Engineer: A proline, the first of an adjacent pair, marks the loop at our site on the copper chaperone PCu(A)C from a Gemmatimonadota bacterium.

The target is: MRAPHLPLALLLALGACKSGPPVASATLGDLRITEGFAFRPITPASGAAYFRVRNTGSVADTLLEASSPITKGAMFHGGDMAHVDAIPLPPGGELWLKPGGTHLMLSDYSPRPEAGDSLPVTLRFAHAGSITLKLPVRRYNQ

The starting antibody Fv is: VH: QVQLQQPGTELVKPGASVKLSCKASGYTFTDYDMHWVKQRPGQGLEWIGHIRTGDGETNYNEKFKRMATLTVDKSSSTAYMQLSSLTSEDSAVYYCARESELEGSQFGYWGQGTSVTVSS VL: EIQMTQTTSSLSASLGDRVTISCRASQDVGLFLNWYQQKPDGTVKLLIYYAKDRVSGVPSRFSGSGSGTDYSLTISNLEQEDIATYFCQQSYSLGFTFGGGTKLEIK

Modelled complex:
Amino acid sequence: MRAPHLPLALLLALGACKSGPPVASATLGDLRITEGFAFRPITPASGAAYFRVRNTGSVADTLLEASSPITKGAMFHGGDMAHVDAIPLPPGGELWLKPGGTHLMLSDYSPRPEAGDSLPVTLRFAHAGSITLKLPVRRYNQ
Amino acid sequence: QVQLQQPGTELVKPGASVKLSCKASGYTFTDYDMHWVKQRPGQGLEWIGHIRTGDGETNYNEKFKRMATLTVDKSSSTAYMQLSSLTSEDSAVYYCARESELEGSQFGYWGQGTSVTVSS
Amino acid sequence: EIQMTQTTSSLSASLGDRVTISCRASQDVGLFLNWYQQKPDGTVKLLIYYAKDRVSGVPSRFSGSGSGTDYSLTISNLEQEDIATYFCQQSYSLGFTFGGGTKLEIK
Repeated sequence: MRAPHLPLALLLALGACKSGPPVASATLGDLRITEGFAFRPITPASGAAYFRVRNTGSVADTLLEASSPITKGAMFHGGDMAHVDAIPLPPGGELWLKPGGTHLMLSDYSPRPEAGDSLPVTLRFAHAGSITLKLPVRRYNQ
Repeated sequence: QVQLQQPGTELVKPGASVKLSCKASGYTFTDYDMHWVKQRPGQGLEWIGHIRTGDGETNYNEKFKRMATLTVDKSSSTAYMQLSSLTSEDSAVYYCARESELEGSQFGYWGQGTSVTVSS
Repeated sequence: EIQMTQTTSSLSASLGDRVTISCRASQDVGLFLNWYQQKPDGTVKLLIYYAKDRVSGVPSRFSGSGSGTDYSLTISNLEQEDIATYFCQQSYSLGFTFGGGTKLEIK
């Protein structure tokens, strides 16, 4: 009697190399946050941060504010640099802060982060609550 | 200019099915969700459901989930709603409405509606 | 599901009047509240979104207000073309619902 010997098929799927810079991602209730990063501010006066939020829930939410323990100020700006108050996120809706568009402006850094650091940013949502992201800090044009 | 073309009337026998069309023009069809809304004569509006035109993902009002099926044909920029097992209570005007580009979620552009009559 | 109530189903007013149409939600809808106009021929237009913001091209005599569960549409300087039925609608929770409508007539 011969038992069949099936060799362990060790299918090593070599992981695809990611060519992009690192991003932060997180889940808060029904919110899926991705594409999080910040640029190293050129001066301590101000710098920009970016992220993407998808509301996968059946209930609307609203991004009310952001903050960081290393900045004195935070506000949302549209692509025209006008101040934007709260940002609505309807069911199935998406918000994408990206360079050239809506962005989070952080001001008065103490200390100014270096490229490669993690920048803590807390987002407060009306329905889902608050979450702190650790945003990878990038150099401009790098 | 955004336009949503719907046939004006449909006559259907009880127990039959009907497939209503909504032909879109004046914008990129796959960039905006399509909604469907029912209005019985002299009554209010009821949301039936919507379809994400880019990938076909759907959400339905639970009341309509067993009788309505939403589909799209990207090549003709046309959204469809099939209604099954019709009764006289399904006689209504059925609107398609495109999601707006505005903050929040709204029905930004409406078709003229198709009047469905279910008669013996 | 969130119920939307427009307690006034029909309203008569004179040209030039100021009218207010009320809408009450069964729960807080967080400013996710829209207003639509349906003309007698069945044509439907979005007037107000996010409780208070006018769609481009909507006359300034239309305004929206409210928060939480209580919202209003105000029409100042009523004109003949304002003969229509007005619906509120919540976009806060999937399973979007409309108020029963308020039919506006000119005496």

Analyst: Every structure and binding effect here is computed rather than measured. Numbering runs sequentially along each chain. Binder residues carry VH or VL, and all others are the target's.

Engineer: VL Y92 lies against V59 and A60, with a backbone hydrogen bond to A60. Does VL Y92->P cost us any binding?

Analyst: Yes, predicted binding falls sharply, and no reliable pose emerges. Proline lacks both the aromatic ring and a backbone NH, so it probably disrupts packing and backbone pairing.

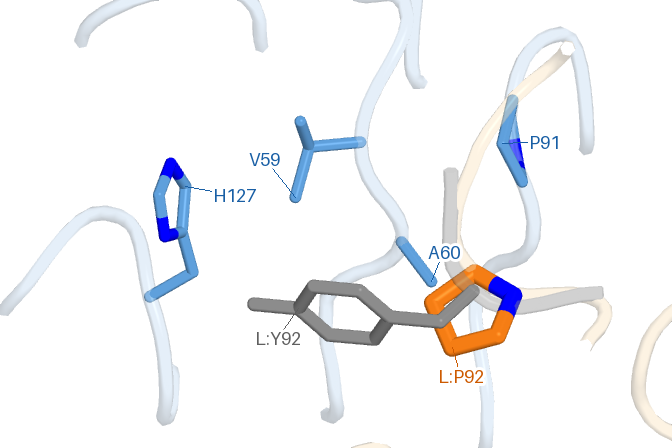
VL Y92->P is overlaid on the parent's pose near V59 and A60, with the old side chain gray, the new one orange and target residues blue. Throughout, dashed lines are the polar contacts of just the one model drawn; the text follows the consensus of the predictions, so the two can differ.

Engineer: VH G104 grazes P88 and P90, while VL L94 touches S58 and P91 and pairs backbones with S58. Is VH G104->E + VL L94->F stronger or weaker than the parent?

Analyst: Much weaker, by prediction, with no dependable pose. Either larger side chain might crowd the proline loop.

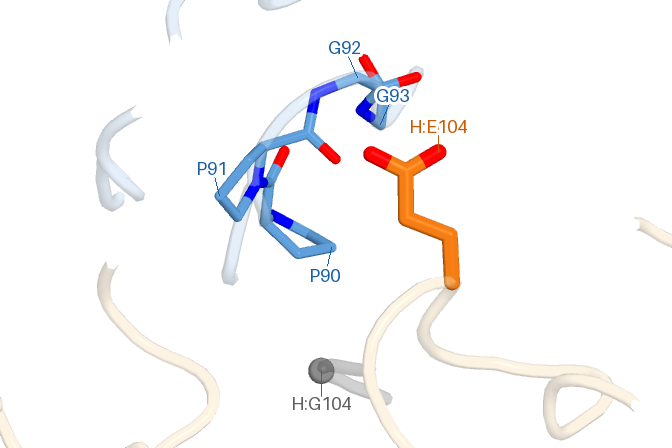
VH G104->E is overlaid on the parent's pose beside P90 and P91.

Engineer: VH E57 has no stable contact, and VH S105 rests on P90. How does binding shift, if at all, with VH E57->N + VH S105->K?

Analyst: It shifts downward in the prediction. VH K105 still meets P90 and VH N57 stays unengaged, so the contacts don't explain the loss.

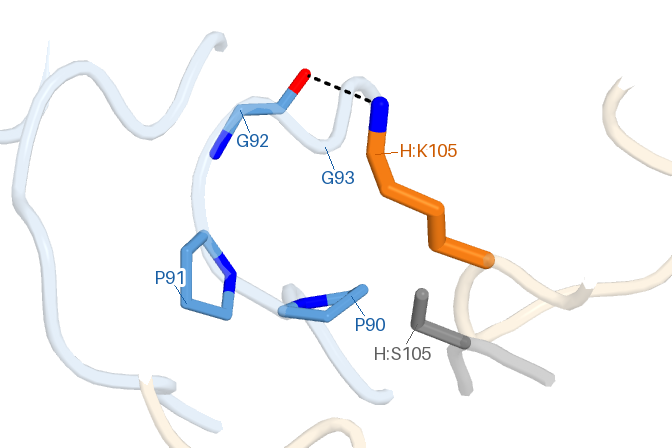
VH S105->K appears with P90 through G93.

Engineer: VH Y32 has no lasting contact, and VH E103 touches P88. True or false: VH Y32->H + VH E103->Y would outperform the parent.

Analyst: True, it is predicted to, and it becomes the parent. VH Y103 covers I87 and P88, while VH H32 stays free. Elsewhere VH D31 reaches W96, and VH R52 forms a salt bridge with E94 but nears the target's like-charged R52. Tyrosine plausibly suits the nonpolar patch better than glutamate, though neither substitution is isolated.

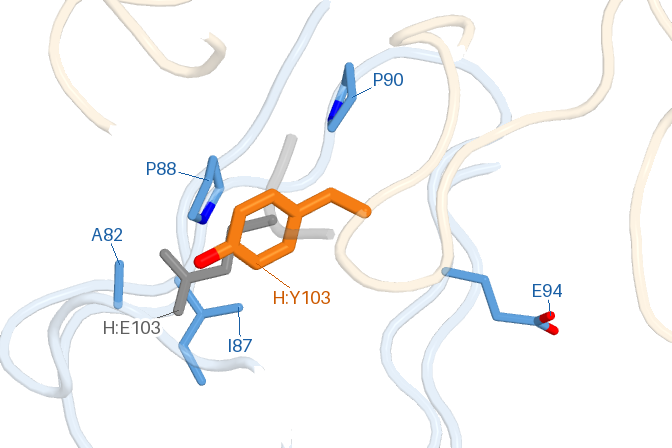
VH E103->Y appears near I87 and P88, with the earlier binder overlaid on the new pose.

Engineer: VH D31 touches W96, VH Y103 covers I87 and P88, and VL Y50 meets P88. Does VH D31->F + VH Y103->R + VL Y50->M cost anything?

Analyst: Yes, a great deal of predicted binding. The pose moves, VH F31 leaves W96, and VH D33 loses a salt bridge to R54. VH R103 and VL M50 touch just P88. Losing the tyrosine rings may weaken packing there.

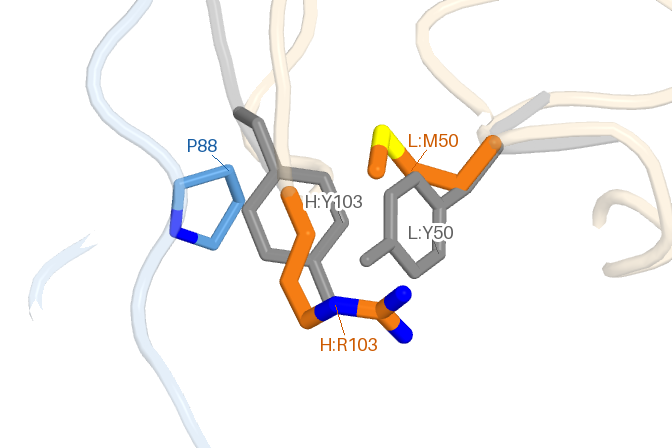
VH Y103->R + VL Y50->M appears by P88, with the earlier binder overlaid on the new pose.

Engineer: VH D33 pairs with R54, and VH L102 skims M81 and E94. Is VH D33->Y + VH L102->G stronger or weaker?

Analyst: Neither, its computed binding is about on par, so the parent stays. VH Y33 trades the salt bridge for packing on G92, and VH G102 brushes E94. Opposing effects may cancel.

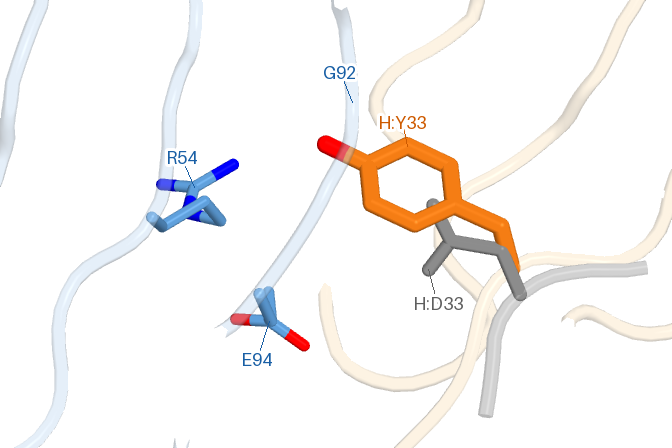
VH D33->Y appears with R54, G92 and E94.

Engineer: VH R52 bridges to E94 and leans on R54, close to the positive charges of target R52 and R54. How does binding shift with VH R52->Y?

Analyst: Downward, as modelled. The tyrosine contacts R54 and G92 and hydrogen-bonds to the G92 backbone. VH D55 gains a salt bridge to R54 and VH E57 one to R32, but the bridge to E94 goes, as does that from VH D33 to R54. In this background, the losses apparently outweigh the relief from repulsion.

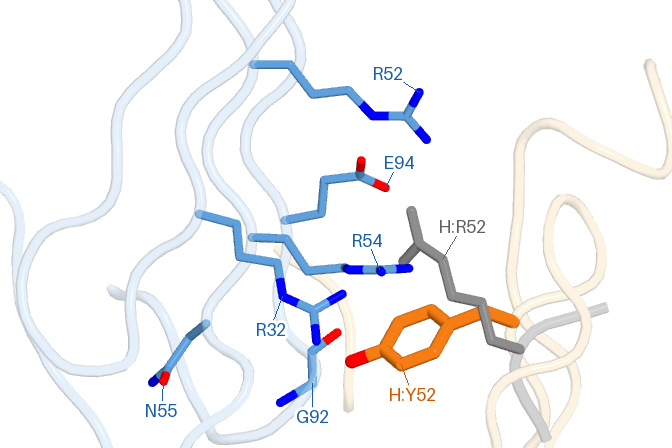
VH R52->Y appears among target R52, R54, G92 and E94.

Engineer: VL S93 only brushes S58, V59 and P91. True or false: VL S93->K would outperform the parent.

Analyst: True, by prediction, and it is carried forward. The lysine's contacts are just as faint, while VH Y103 gains M81 and leaves P88. The interface may settle differently, but the local contacts offer no explanation.

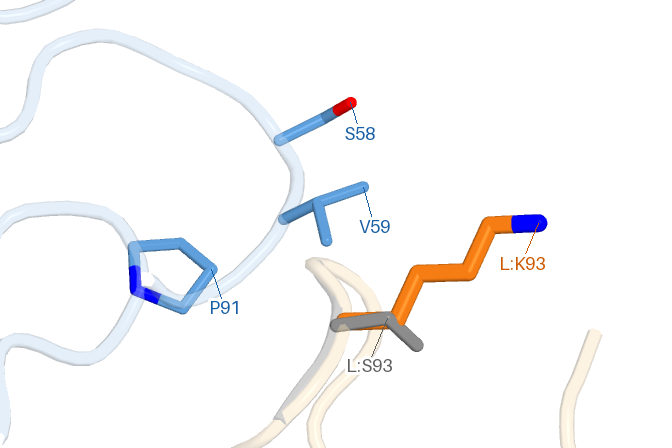
VL S93->K appears beside S58, V59 and P91.

Engineer: VH D33 still pairs with R54 in this parent. Does VH D33->Y alone cost anything?

Analyst: Yes, predicted binding drops. VH Y33 again rests on G92. VH E57 picks up R54, VH S105 meets P90, and VH Y103 swaps M81 and L95 for P88. The lost bridge or that rearrangement may be responsible. The earlier tie involves another parent and VH L102->G, so context seems to matter.

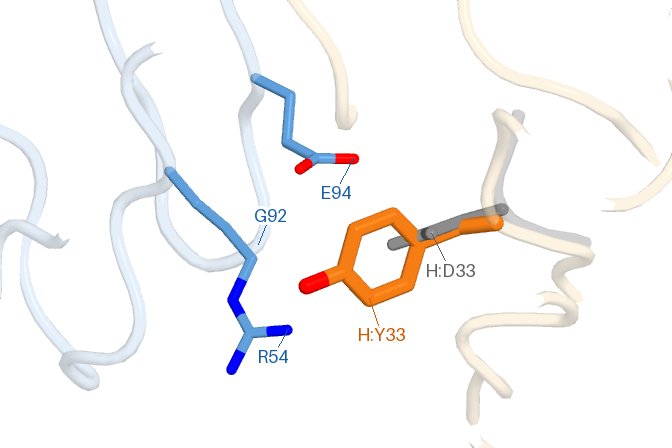
VH D33->Y is shown near R54, G92 and E94.

Engineer: VH D31 sits against W96. Is VH D31->S stronger or weaker than the parent?

Analyst: Weaker, as computed. Serine holds no steady contact, VH R52 loses E94, and VH Y103 loses M81. Aspartate may help seat the neighbouring loops, which would also fit the earlier phenylalanine result.

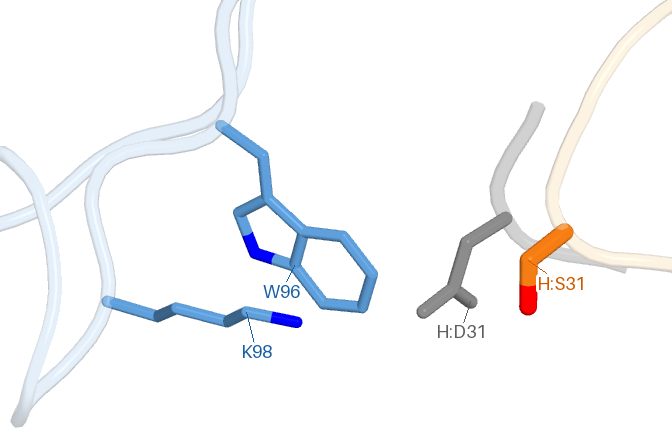
VH D31->S appears with W96 and K98.

Engineer: VL L94 holds S58 and P91, and VL F96 also touches P91. How does binding shift with VL L94->E + VL F96->W?

Analyst: Steeply downward in the prediction. VL E94 keeps its packing and backbone bond with S58 but releases P91, which VL W96 still touches. VH D33 and VH R52 lose their salt bridges, and the latter its packing on R54. Glutamate may suit the proline poorly, or the larger ring may displace the binder.

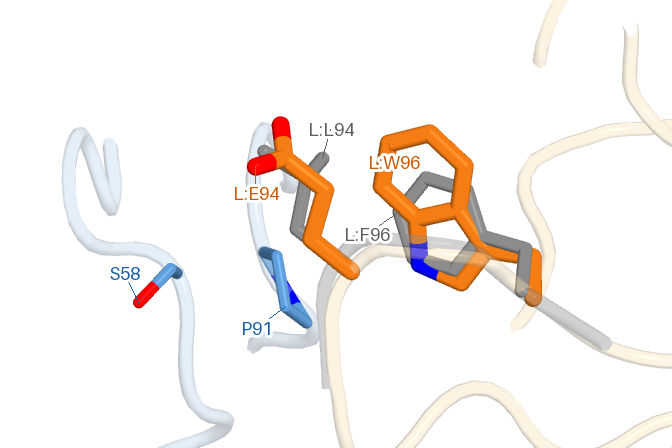
VL L94->E + VL F96->W appears beside S58 and P91.

Engineer: VH Y103 now contacts M81, I87, E94 and L95. VL Y92 holds V59 and A60, and VL K93 skims S58, V59 and P91. True or false: VH Y103->D + VL Y92->H + VL K93->E would outperform the parent.

Analyst: False, it is expected to fall far short, and no trustworthy pose appears. Replacing both tyrosines with smaller polar residues probably strips away packing, though the charge reversal could contribute.

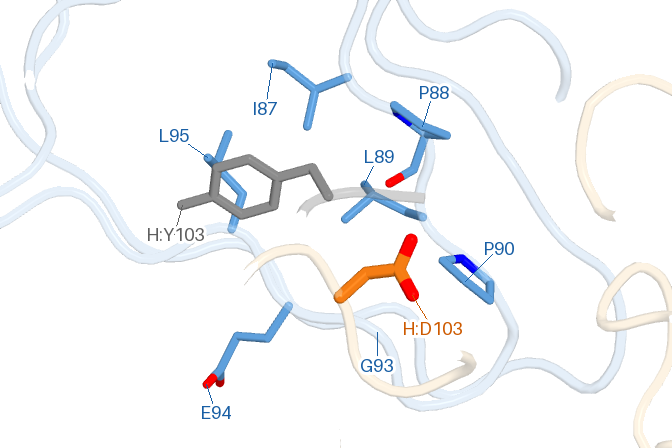
VH Y103->D is overlaid on the parent's pose near I87, E94 and L95.

Engineer: VL S91 grazes A60, P90 and P91, VL Y92 lies along V59 and A60, and VL F96 meets P91. Does VL S91->G + VL Y92->G + VL F96->V cost anything?

Analyst: Yes, the predicted loss is large, and the pose is uncertain. Aromatic surface disappears, and adjacent glycines likely loosen the backbone that pairs with A60.

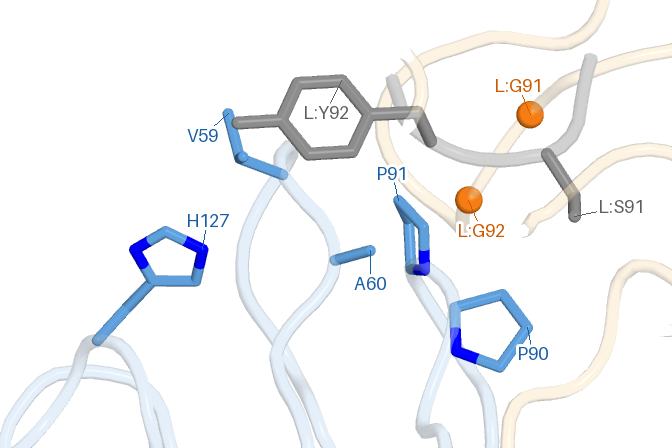
VL S91->G + VL Y92->G is overlaid on the parent's pose near V59, A60, P90 and P91.

Engineer: VL Y50 rests on P88, and VL F96 on P91. Is VL Y50->E + VL F96->M stronger or weaker?

Analyst: Weaker, as modelled, although both proline contacts persist. VH E57 gains R54, VH S105 gains P90, and VH Y103 exchanges L95 for P88. Flat aromatic faces stack well on proline rings, so flexible replacements may touch them less favorably.

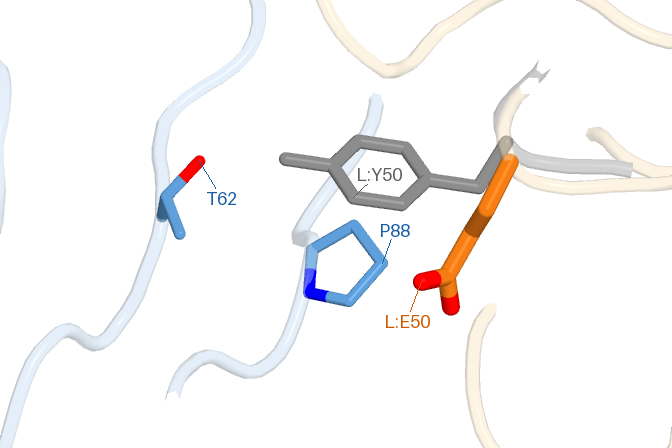
VL Y50->E appears with T62 and P88.

Engineer: VH Y103 covers M81, I87, E94 and L95. VH S105 lightly touches P90, and VH Q106 skims P90 and P91. How does binding shift with VH Y103->N + VH S105->F + VH Q106->R?

Analyst: Far downward, by prediction. VH F105 spreads over P90 through G93, but VH N103 reaches only P88, VH R106 has no stable partner, and VL L94 loses P91. The added ring apparently cannot make up for the packing lost.

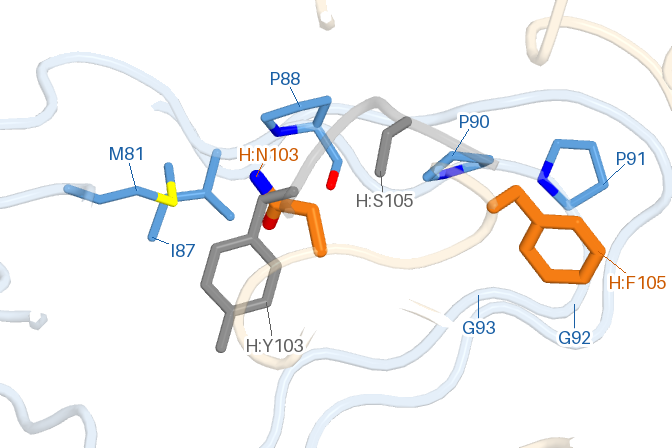
VH Y103->N + VH S105->F appears with M81, I87, P88 and P90 through G93.

Engineer: VH R52 bridges to E94 beside target R52 and R54, VH G54 has no steady contact, and VL D53 touches and hydrogen-bonds to H83. True or false: VH R52->Y + VH G54->E + VL D53->N would outperform the parent.

Analyst: True, predicted binding improves, and all three are kept. VH Y52 contacts R54, G92 and E94 and bonds to the G92 backbone. VH E54 forms a salt bridge with target R52, while VH D55 and VH E57 take over R54 from VH D33. VH H50 gains G92, and VL N53 releases H83. Since VH R52->Y alone loses ground in an earlier parent, the new acid plausibly tips the balance, but no variant isolates it.

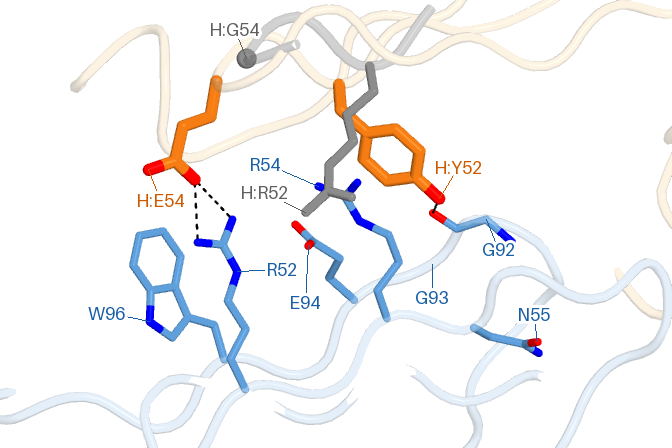
VH R52->Y + VH G54->E appears among target R52, R54, G92 and E94.

Engineer: Which design comes out best overall?

Analyst: That one, predicted to bind far better than the start, with a confidently modelled interface. It carries VH Y32->H + VH R52->Y + VH G54->E + VH E103->Y + VL D53->N + VL S93->K.

Its sequence is: VH: QVQLQQPGTELVKPGASVKLSCKASGYTFTDHDMHWVKQRPGQGLEWIGHIYTEDGETNYNEKFKRMATLTVDKSSSTAYMQLSSLTSEDSAVYYCARESELYGSQFGYWGQGTSVTVSS VL: EIQMTQTTSSLSASLGDRVTISCRASQDVGLFLNWYQQKPDGTVKLLIYYAKNRVSGVPSRFSGSGSGTDYSLTISNLEQEDIATYFCQQSYKLGFTFGGGTKLEIK

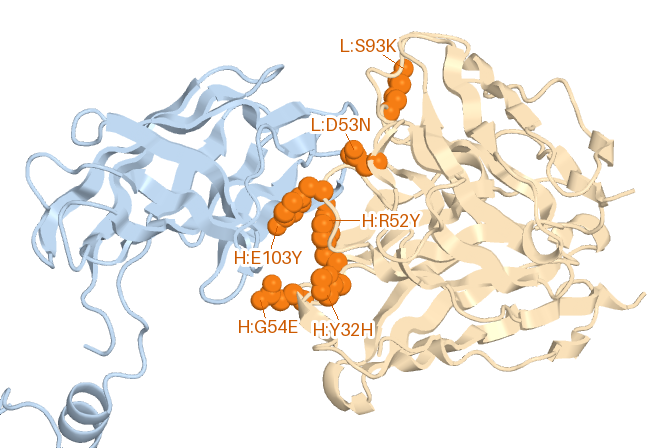
The whole final complex shows the target in pale blue, the binder in pale orange and side chains that differ from the start as orange spheres.

Engineer: What does this target want from a binder?

Analyst: The predictions favor aromatic and nonpolar side chains around its prolines: VL F32 on P88 and P90, VL Y50 on P88, and VL L94 and VL F96 on P91. They favor backbone pairing from VL Y92 to A60 and from VL L94 to S58, with lysine at VL 93 between them. VH Y103 supplies a ring against I87, L95 and T102.

On the basic side, they favor VH Y52 against R54 and G92 when acids accompany it: VH E54 for target R52, VH D55 and VH E57 for R54, and VH E57 also for R32. VH D31, which ends up paired with K98, is worth keeping too.

They disfavor proline at VL 92, serine at VH 31 and tyrosine alone at VH 33. Combined substitutions also suggest avoiding charged or small polar residues at VH 103, and removing the rings that face the prolines.